The target was an HTH LytTR-type domain-containing protein from Hymenobacter coccineus: MLGVLGAGAPQPLALPDDQREALACLARRATDYVAQGLAQRALADQQQQLAVAFRVASAAEPGQRPELYVKQDTRLLRVLPADVTHFEALGDYVNLYTVRERFTVYGTMKDMEARLPTADFARVHRKYIIRLDRLLALEGDTVLLDAGPGAPAGRPATAVPIGNSYRAALLARLHVL

The starting design was a minibinder of 77 residues: GEEEIRERLKRMNPEEKREFLLRLIIEAYELLLRGEEGERFRELKRIVEEYYDYLITMMEDDKDAELLEEVYRRIVQ

Predicted complex (target, then binder):
Amino acid sequence: MLGVLGAGAPQPLALPDDQREALACLARRATDYVAQGLAQRALADQQQQLAVAFRVASAAEPGQRPELYVKQDTRLLRVLPADVTHFEALGDYVNLYTVRERFTVYGTMKDMEARLPTADFARVHRKYIIRLDRLLALEGDTVLLDAGPGAPAGRPATAVPIGNSYRAALLARLHVL
Amino acid sequence: GEEEIRERLKRMNPEEKREFLLRLIIEAYELLLRGEEGERFRELKRIVEEYYDYLITMMEDDKDAELLEEVYRRIVQ
């Protein structure tokens, strides 16, 4: 809970203070006015639900293939999903990590998530997708990923954060005794 | 319109996209709070829905991301 406003620390990737304050102010005011807007919103939501359903169906069809192909320069390289450990968002790109190497792919996390086998991968944070077979431990707000059977000896486990809004879905995928 | 906004976004770098999208979501939220859910609001809502997953990955601070997520949820509901 502490530390967002560290004195004198540089935070070049954080939201500008004016935008953050405007967003927080609007969010607080929205809580006060939700009841007043509910009737108008119900009609708009019905129309939007139809549009969202169409988009989901369209995205699902092309993302059902088991093999992954990564475009690198002029090549199209095959990557086995079993070799993948996690994905990391990087602006317009996504880093795809395997047991041996890293690929940088043009695209969004949403695009990657749509193309991945849902039984094998989980979005655990706004910036991270992990392969569930690599989940070694869940500790607080952190997932520890196994380096994998083909990884060089002595390679440390990778720590990936869990986002609050992703935690429940992740836990639902696990068979906790 | 929407198509002009999409075309502008394609030409922006990630930092520019983040700032522009944040302005759009704030505008949409202000319209929602005033009960002005006409054509401009619906236009912005569609843009916000389309780009939200990208925008949230650009939030470095988890608390800022949670605030954006709450605003987004109210806009799309």
């Amino acid at each position: 809970m502490l530390g967002v406003l560290g004195a004198g620390a540089p935070q070049p990737l954080a939201l500008p203070d004016d935008q953050r304050e405007a967003l927080a102010c609007l969010a607080r005011r929205a809580t006060d006015y939700v009841a007043q807007g509910l009737a108008q919103r119900a009609l708009a939501d019905q129309q939007q639900q139809l549009a969202v359903a169409f988009r989901v169906a369209s995205a699902a069809e092309p993302g059902q293939r088991p093999e992954l192909y990564v475009k690198q320069d002029t090549r199209l390289l095959r990557v086995l999903p079993a070799d993948v450990t996690h994905f990391e968002a990087l602006g317009d790109y996504v880093n795809l990590y395997t047991v041996r190497e890293r690929f940088t792919v043009y695209g969004t996390m949403k695009d990657m998530e749509a193309r991945l086998p849902t039984a094998d991968f989980a979005r655990v944070h706004r910036k991270y997708i992990i392969r569930l077979d690599r989940l070694l431990a869940l500790e607080g707000d952190t997932v520890l990923l196994d380096a994998g059977p083909g990884a060089p000896a002595g390679r440390p486990a990778t720590a990936v954060p869990i986002g609050n809004s992703y935690r429940a879905a992740l836990l639902a995928r696990l068979h906790v005794l | 319109g929407e198509e002009e906004i999409r075309e502008r976004l394609k030409r922006m770098n990630p930092e520019e996209k983040r700032e522009f999208l944040l302005r759009l979501i704030i505008e949409a939220y202000e319209l929602l709070l005033r009960g002005e859910e006409g054509e401009r609001f619906r236009e912005l809502k569609r843009i916000v829905e389309e780009y939200y997953d990208y925008l949230i990955t650009m939030m470095e601070d988890d608390k800022d991301a949670e605030l954006l997520e709450e605003v987004y949820r109210r806009i799309v509901q």

The site had two parts. One was a largely nonpolar helix bearing target L23, L26, A30 and Y33, preceded by a loop with L13 and L15. The other was a polar patch including target D92, R123, H125, R126, N164 and S165. The binder's second and fourth helices lay against the target helix, while its third helix and one side of its fourth met the polar patch.

All structures and outcomes were computed rather than measured, with each effect judged by comparing predicted interfaces. Each mutant was made from the best design so far, and mutated positions always belong to the binder.

For the first mutant, R to N at position 18 with E to A at position 69, the model expected binding to fall sharply. R18 had hydrogen-bonded to the backbone of target L13, and E69 to target S165. Shorter side chains may have lost both bonds, but the mutant could not be placed reliably on the target, and neither mutation could be singled out.

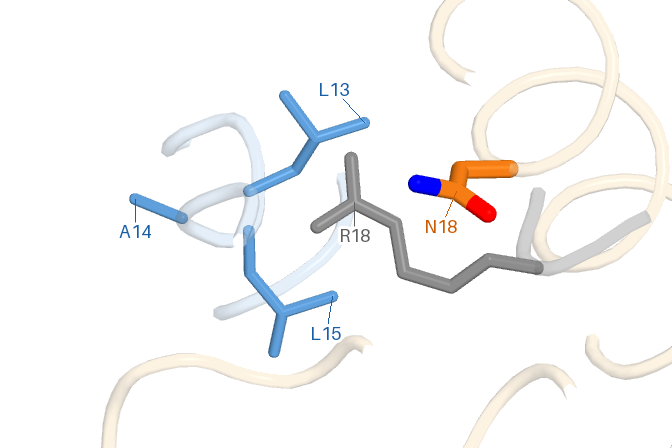
R to N at position 18 near target L13, A14 and L15, with the old side chain gray, the new one orange and target residues blue. Throughout, dashed lines are the polar contacts of just the one model drawn; the text follows the consensus of the predictions, so the two can differ.

The predicted effect of T to W at position 57 with A to E at position 65 was strongly negative. T57 had rested against target A89, and A65 against target R126. No dependable complex emerged, so it is only an inference that larger side chains crowded a place where the proteins fitted closely.

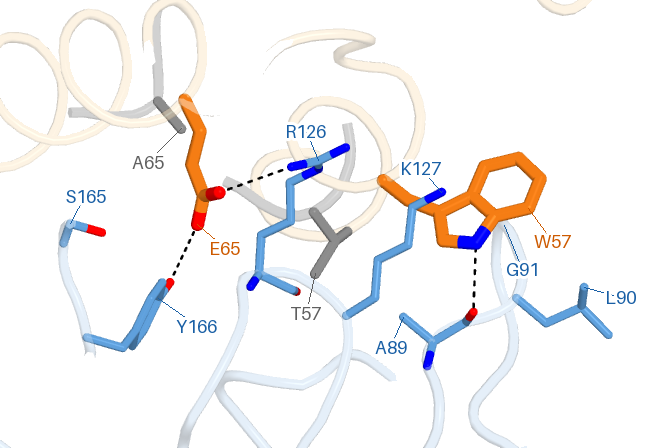
T to W at position 57 and A to E at position 65, with target A89, G91, R126 and S165.

After M to E at position 59 and R to Q at position 74, computed affinity stood about level with the start, which was retained. E59 lost methionine's contact with target L15 but kept the hydrogen bond to target R126, which used the binder's backbone. Position 74 only grazed the target in either form. The binder shifted, and L22 took over from I26 against target L26, perhaps balancing the losses.

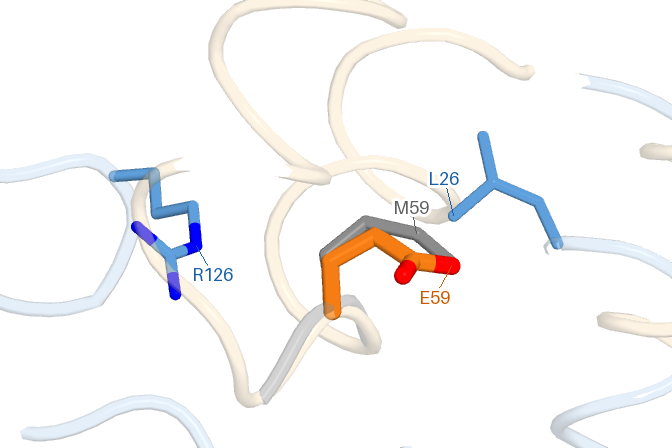
M to E at position 59, with target L26 and R126.

With Y to S at position 29, the binder was expected to hold the target about as well as before. Y29 had lain against target L26 and A30 and hydrogen-bonded to their backbone, whereas S29, in a shifted complex, just brushed target L23. The ring seemed dispensable despite its contacts, and the starting design stayed in place.

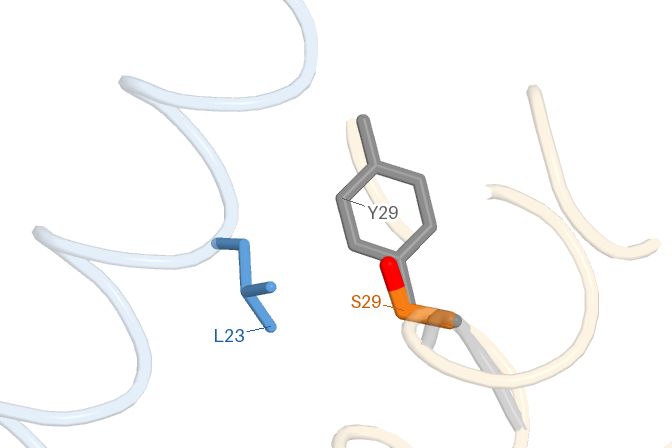
Y to S at position 29, with target L23.

Changing K to W at position 63 and I to R at position 75 left a much weaker predicted binder. Neither original residue, both in the fourth helix, had touched the target consistently, and the mutant had no trustworthy placement. The contacts did not explain this loss.

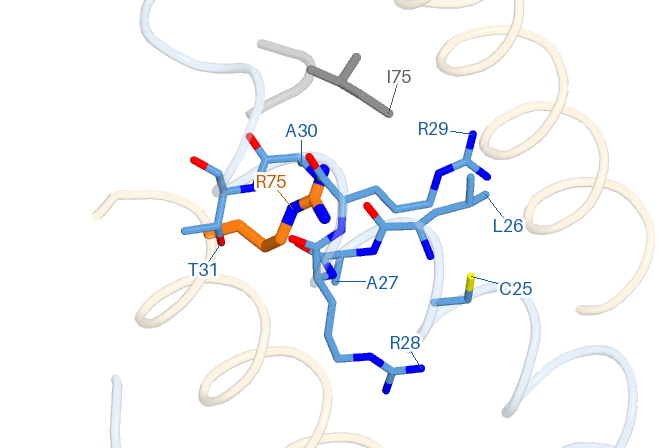
I to R at position 75, overlaid on the earlier complex near target L26, R28 and R29.

For E to D at position 49 with E to R at position 66, the model expected binding to hold, and the pair was not adopted. Position 49 made no lasting contact either way. R66 gave up the hydrogen bond and packing with target N164, and as the binder moved, its I26 left target L26 and its D62 lost a bond to target H125. Why these losses cost so little was unclear.

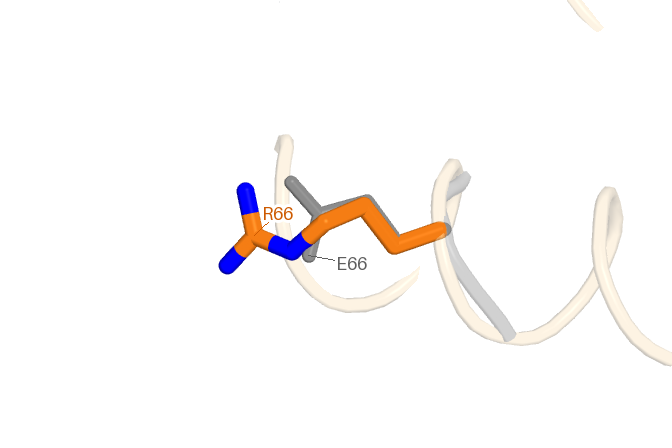
E to R at position 66, with no target residue near enough to draw.

The computed effect of E to N at position 30 with D to N at position 64 was roughly neutral, so neither was kept. E30 had leaned on target L26, while D64 had touched target L15 and formed a salt bridge with target R20. Neither asparagine engaged the target in the rearranged complex, suggesting that the starting design depended little on those contacts.

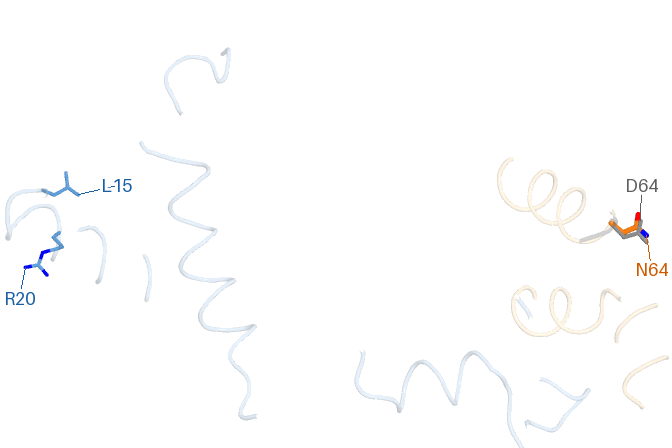
D to N at position 64, with target L15 and R20.

After E to V at position 50 and D to E at position 62, predicted affinity stood about level with the best design so far. V50 only skimmed target K110. E62 preserved the hydrogen bond to target H125 and the salt bridge with target R126, so either length of acid seemed to serve. A shift added contacts, including a salt bridge from binder E16 to target R41, without clear benefit, and the mutant was set aside.

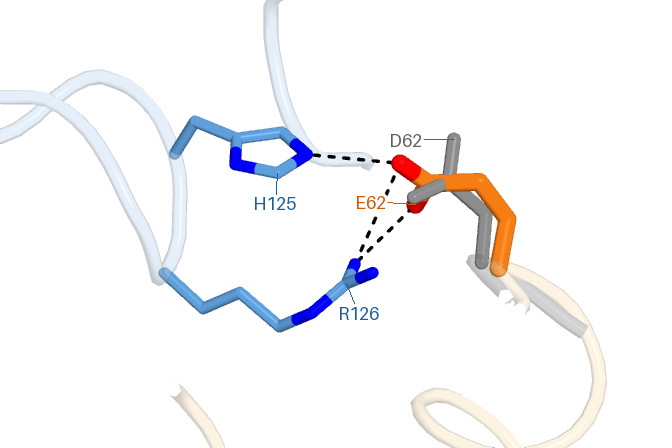
D to E at position 62, with target H125 and R126.

The mutant combining Y to S at position 29 with I to L at position 56 was predicted to bind more tightly, and both mutations were carried forward. S29 again just brushed target L23, and L56 kept isoleucine's packing and backbone hydrogen bond with target R126. Elsewhere, binder P14 gained contact with target D92, and binder T57 with target M109. Since the serine alone had been neutral, the gain pointed to leucine, by itself or together with serine. Leucine branches farther from the backbone and generally suits helices better, which may have helped the third helix settle against the polar patch.

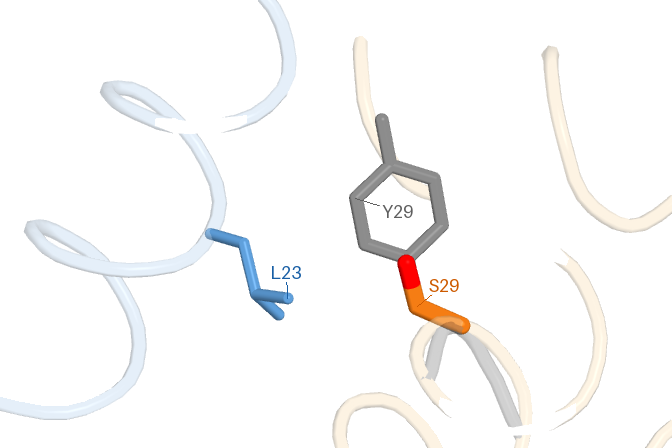
Y to S at position 29, shown beside target L23.

Changing P to R at position 14 and V to I at position 71 made this new design a far weaker binder in the model. P14 had sat against target D92, but R14 merely grazed target G91 and formed no salt bridge with the nearby acid. I71 touched target L23 and L26, whereas V71 had by then lain on target A22 and L26. Either the lost proline contact or the extra bulk could have been responsible.

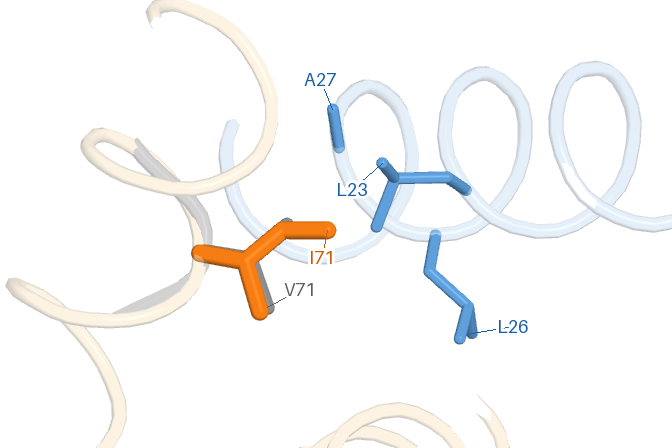
V to I at position 71, with target L23, L26 and A27.

For Y to L at position 54, the model expected binding to fall. Y54 had covered target G91 and D92 and hydrogen-bonded to the latter. Leucine, shorter and without a hydroxyl, made only glancing contact there and with target T108. A new contact between binder L67 and target L26 apparently could not make up for tyrosine's reach and polar tip.

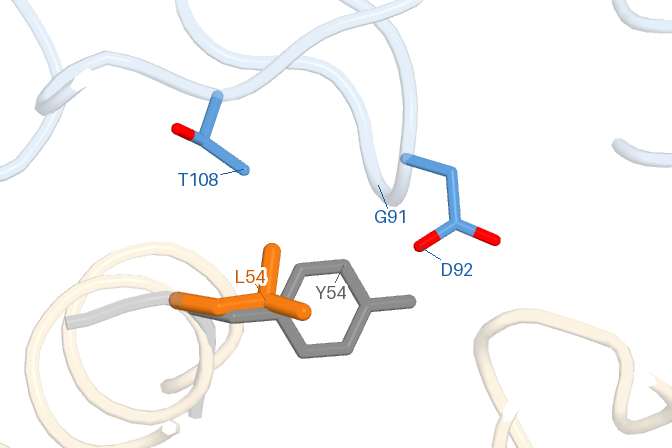
Y to L at position 54, with target G91, D92 and T108.

The modelled effect of D to W at position 53 was strongly negative. D53 had lain against target K110 and formed a salt bridge with target R123. The mutant could not be positioned with confidence, plausibly because a bulky, neutral ring was a poor substitute for a small acid between basic residues.

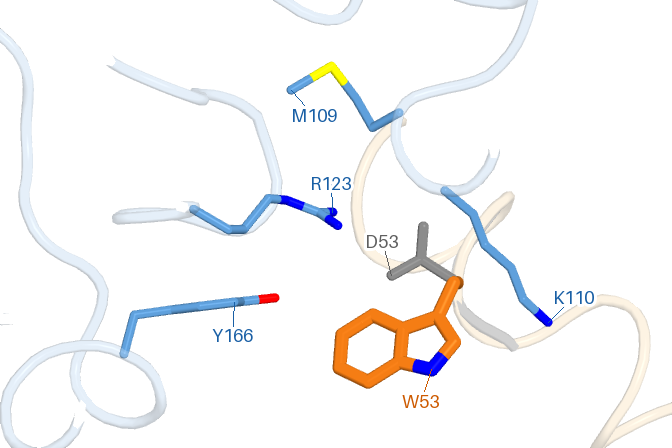
D to W at position 53, overlaid on the earlier complex with target M109, K110, R123 and Y166.

After T to Y at position 57 and M to Y at position 59, predicted affinity stood far below that of the best design so far. T57 had nestled against target A89 and M109, and the backbone of M59 had bonded to target R126. No reliable complex was found. As with tryptophan earlier, a ring at position 57 may have been too large, though neither was tested alone.

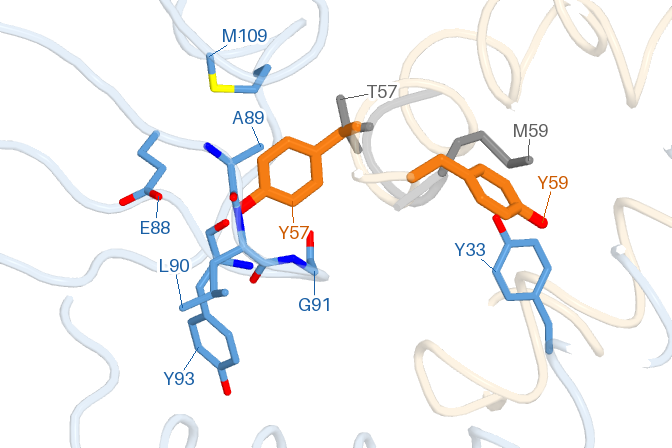
T to Y at position 57 and M to Y at position 59, overlaid on the earlier complex with target Y33, A89 and M109.

With E to D at position 60, the binder was expected to grip the target more tightly, and this became the best design so far. In the preceding design, the backbone of E60 had hydrogen-bonded to target Y33. D60 kept that bond, packed against the same tyrosine and added a hydrogen bond to target Q36, while binder E70 gained contact with target A22. With the charge unchanged, the shorter side chain probably fitted this binder loop more snugly against the target helix.

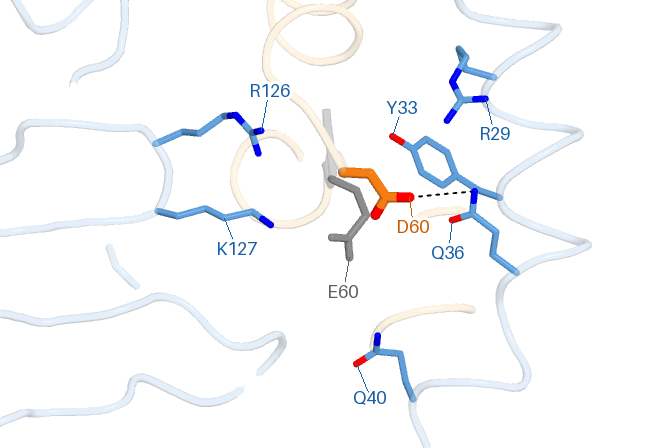
E to D at position 60, with target R29, Y33, Q36 and R126.

Changing T to D at position 57 and D to V at position 64 left a much weaker predicted binder, with no dependable placement. The first mutation put a charge where threonine had met nonpolar target A89 and M109. The second removed an acid that now formed a salt bridge with target R29 and a hydrogen bond to target Y33. Either could have hurt; the earlier tolerance of asparagine at position 64 had come when its partners were different.

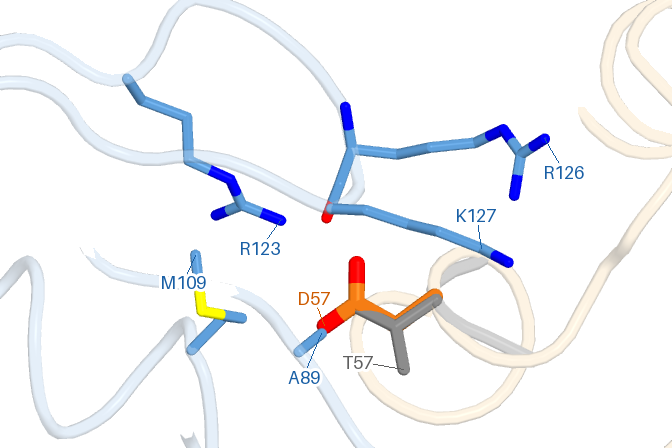
T to D at position 57, overlaid on the earlier complex with target A89, M109, R123 and R126.

For L to R at position 22, the model expected binding to drop steeply. L22 had occupied a hydrophobic surface formed by target L26, A30 and Y33, while R22 met target T31 in a shifted complex. Binder E15, R18 and E19 lost their respective contacts with target G37, Y33 and V34. The cost of burying a charge probably displaced the second helix, and a new salt bridge from binder D60 to target K127 did not compensate.

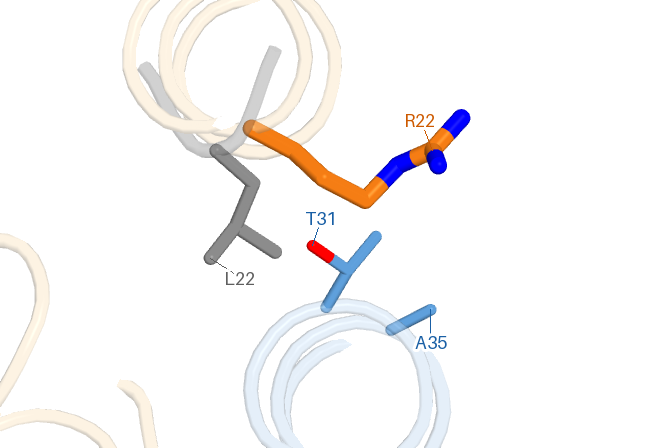
L to R at position 22, with target T31 and A35.

The predicted effect of D to N at position 60 with D to Y at position 61 was strongly negative. D60 had engaged target Y33 and Q36, and the backbone of D61 had bonded to target R126. Both new residues instead met the loop around target L13, while binder L22 and I26 came away from target L26 and L23. The two acids may have helped hold the binder in register, though their roles could not be separated.

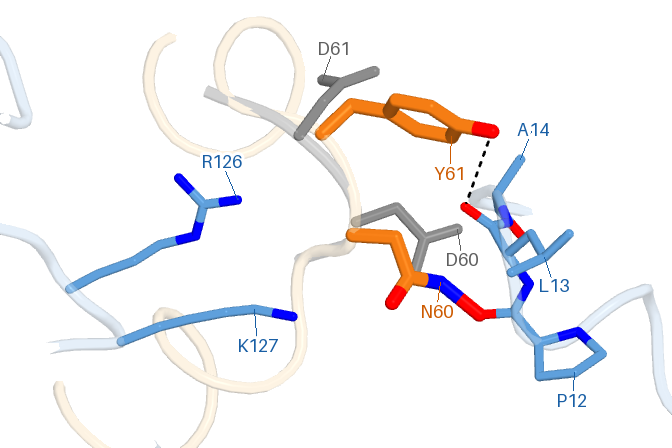
D to N at position 60 and D to Y at position 61, with target P12, L13, A14 and R126.

After L to F at position 22 and L to I at position 67, computed affinity stood far below that of the best design so far. L22 had contacted target L26, A30 and Y33, and L67 target A22 and C25. Neither replacement kept a steady contact, and the binder moved, losing packing at its P14, I26 and S29 too. Both replacements were nonpolar, so shape probably mattered at one or both positions.

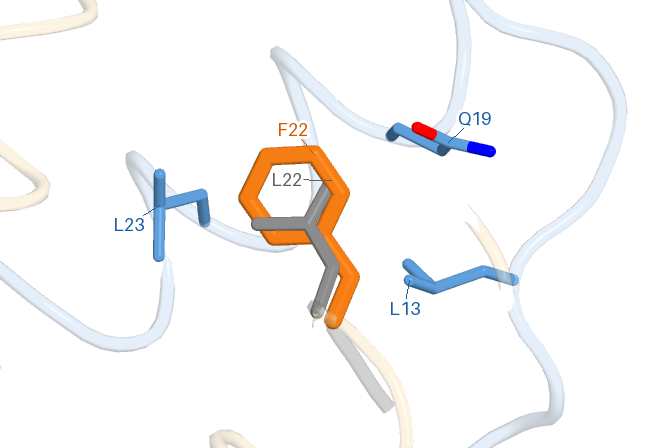
L to F at position 22, with target L13, Q19 and L23.

The best design overall carried Y to S at position 29, I to L at position 56 and E to D at position 60. It had a confidently modelled interface and was predicted to bind far better than the start.

Its sequence was: GEEEIRERLKRMNPEEKREFLLRLIIEASELLLRGEEGERFRELKRIVEEYYDYLLTMMDDDKDAELLEEVYRRIVQ

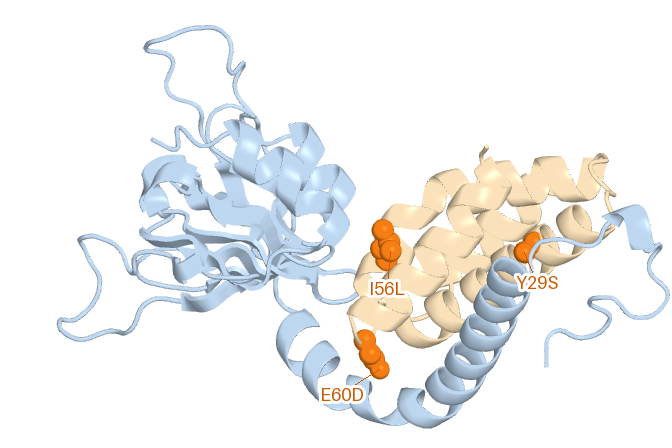
The whole final complex, with the target pale blue, the binder pale orange and side chains that differ from the start as orange spheres.

Against the target helix, the predictions favored a well-fitted aliphatic surface. Binder L22 had the clearest support, with I26, L67, L68 and V71 completing that face and a small serine sufficing at position 29. In the binder's loop, aspartate was preferred to glutamate at position 60, beside target Y33 and Q36.

At the polar patch, they favored a small acid at position 53 for target R123, tyrosine at 54 for target G91 and D92, and leucine at 56, at least alongside S29. Either acid served at position 62 to pair with target R126, which the binder's backbone also held.

The changes most clearly disfavored were arginine at position 22, tryptophan at 53 and leucine at 54. Paired mutations suggested, less certainly, avoiding bulk or charge at position 57 and keeping binder P14 and the acids at 60, 61 and 64. Both predicted gains involved subtle changes of side-chain shape, at positions 56 and 60, that preserved the existing chemistry.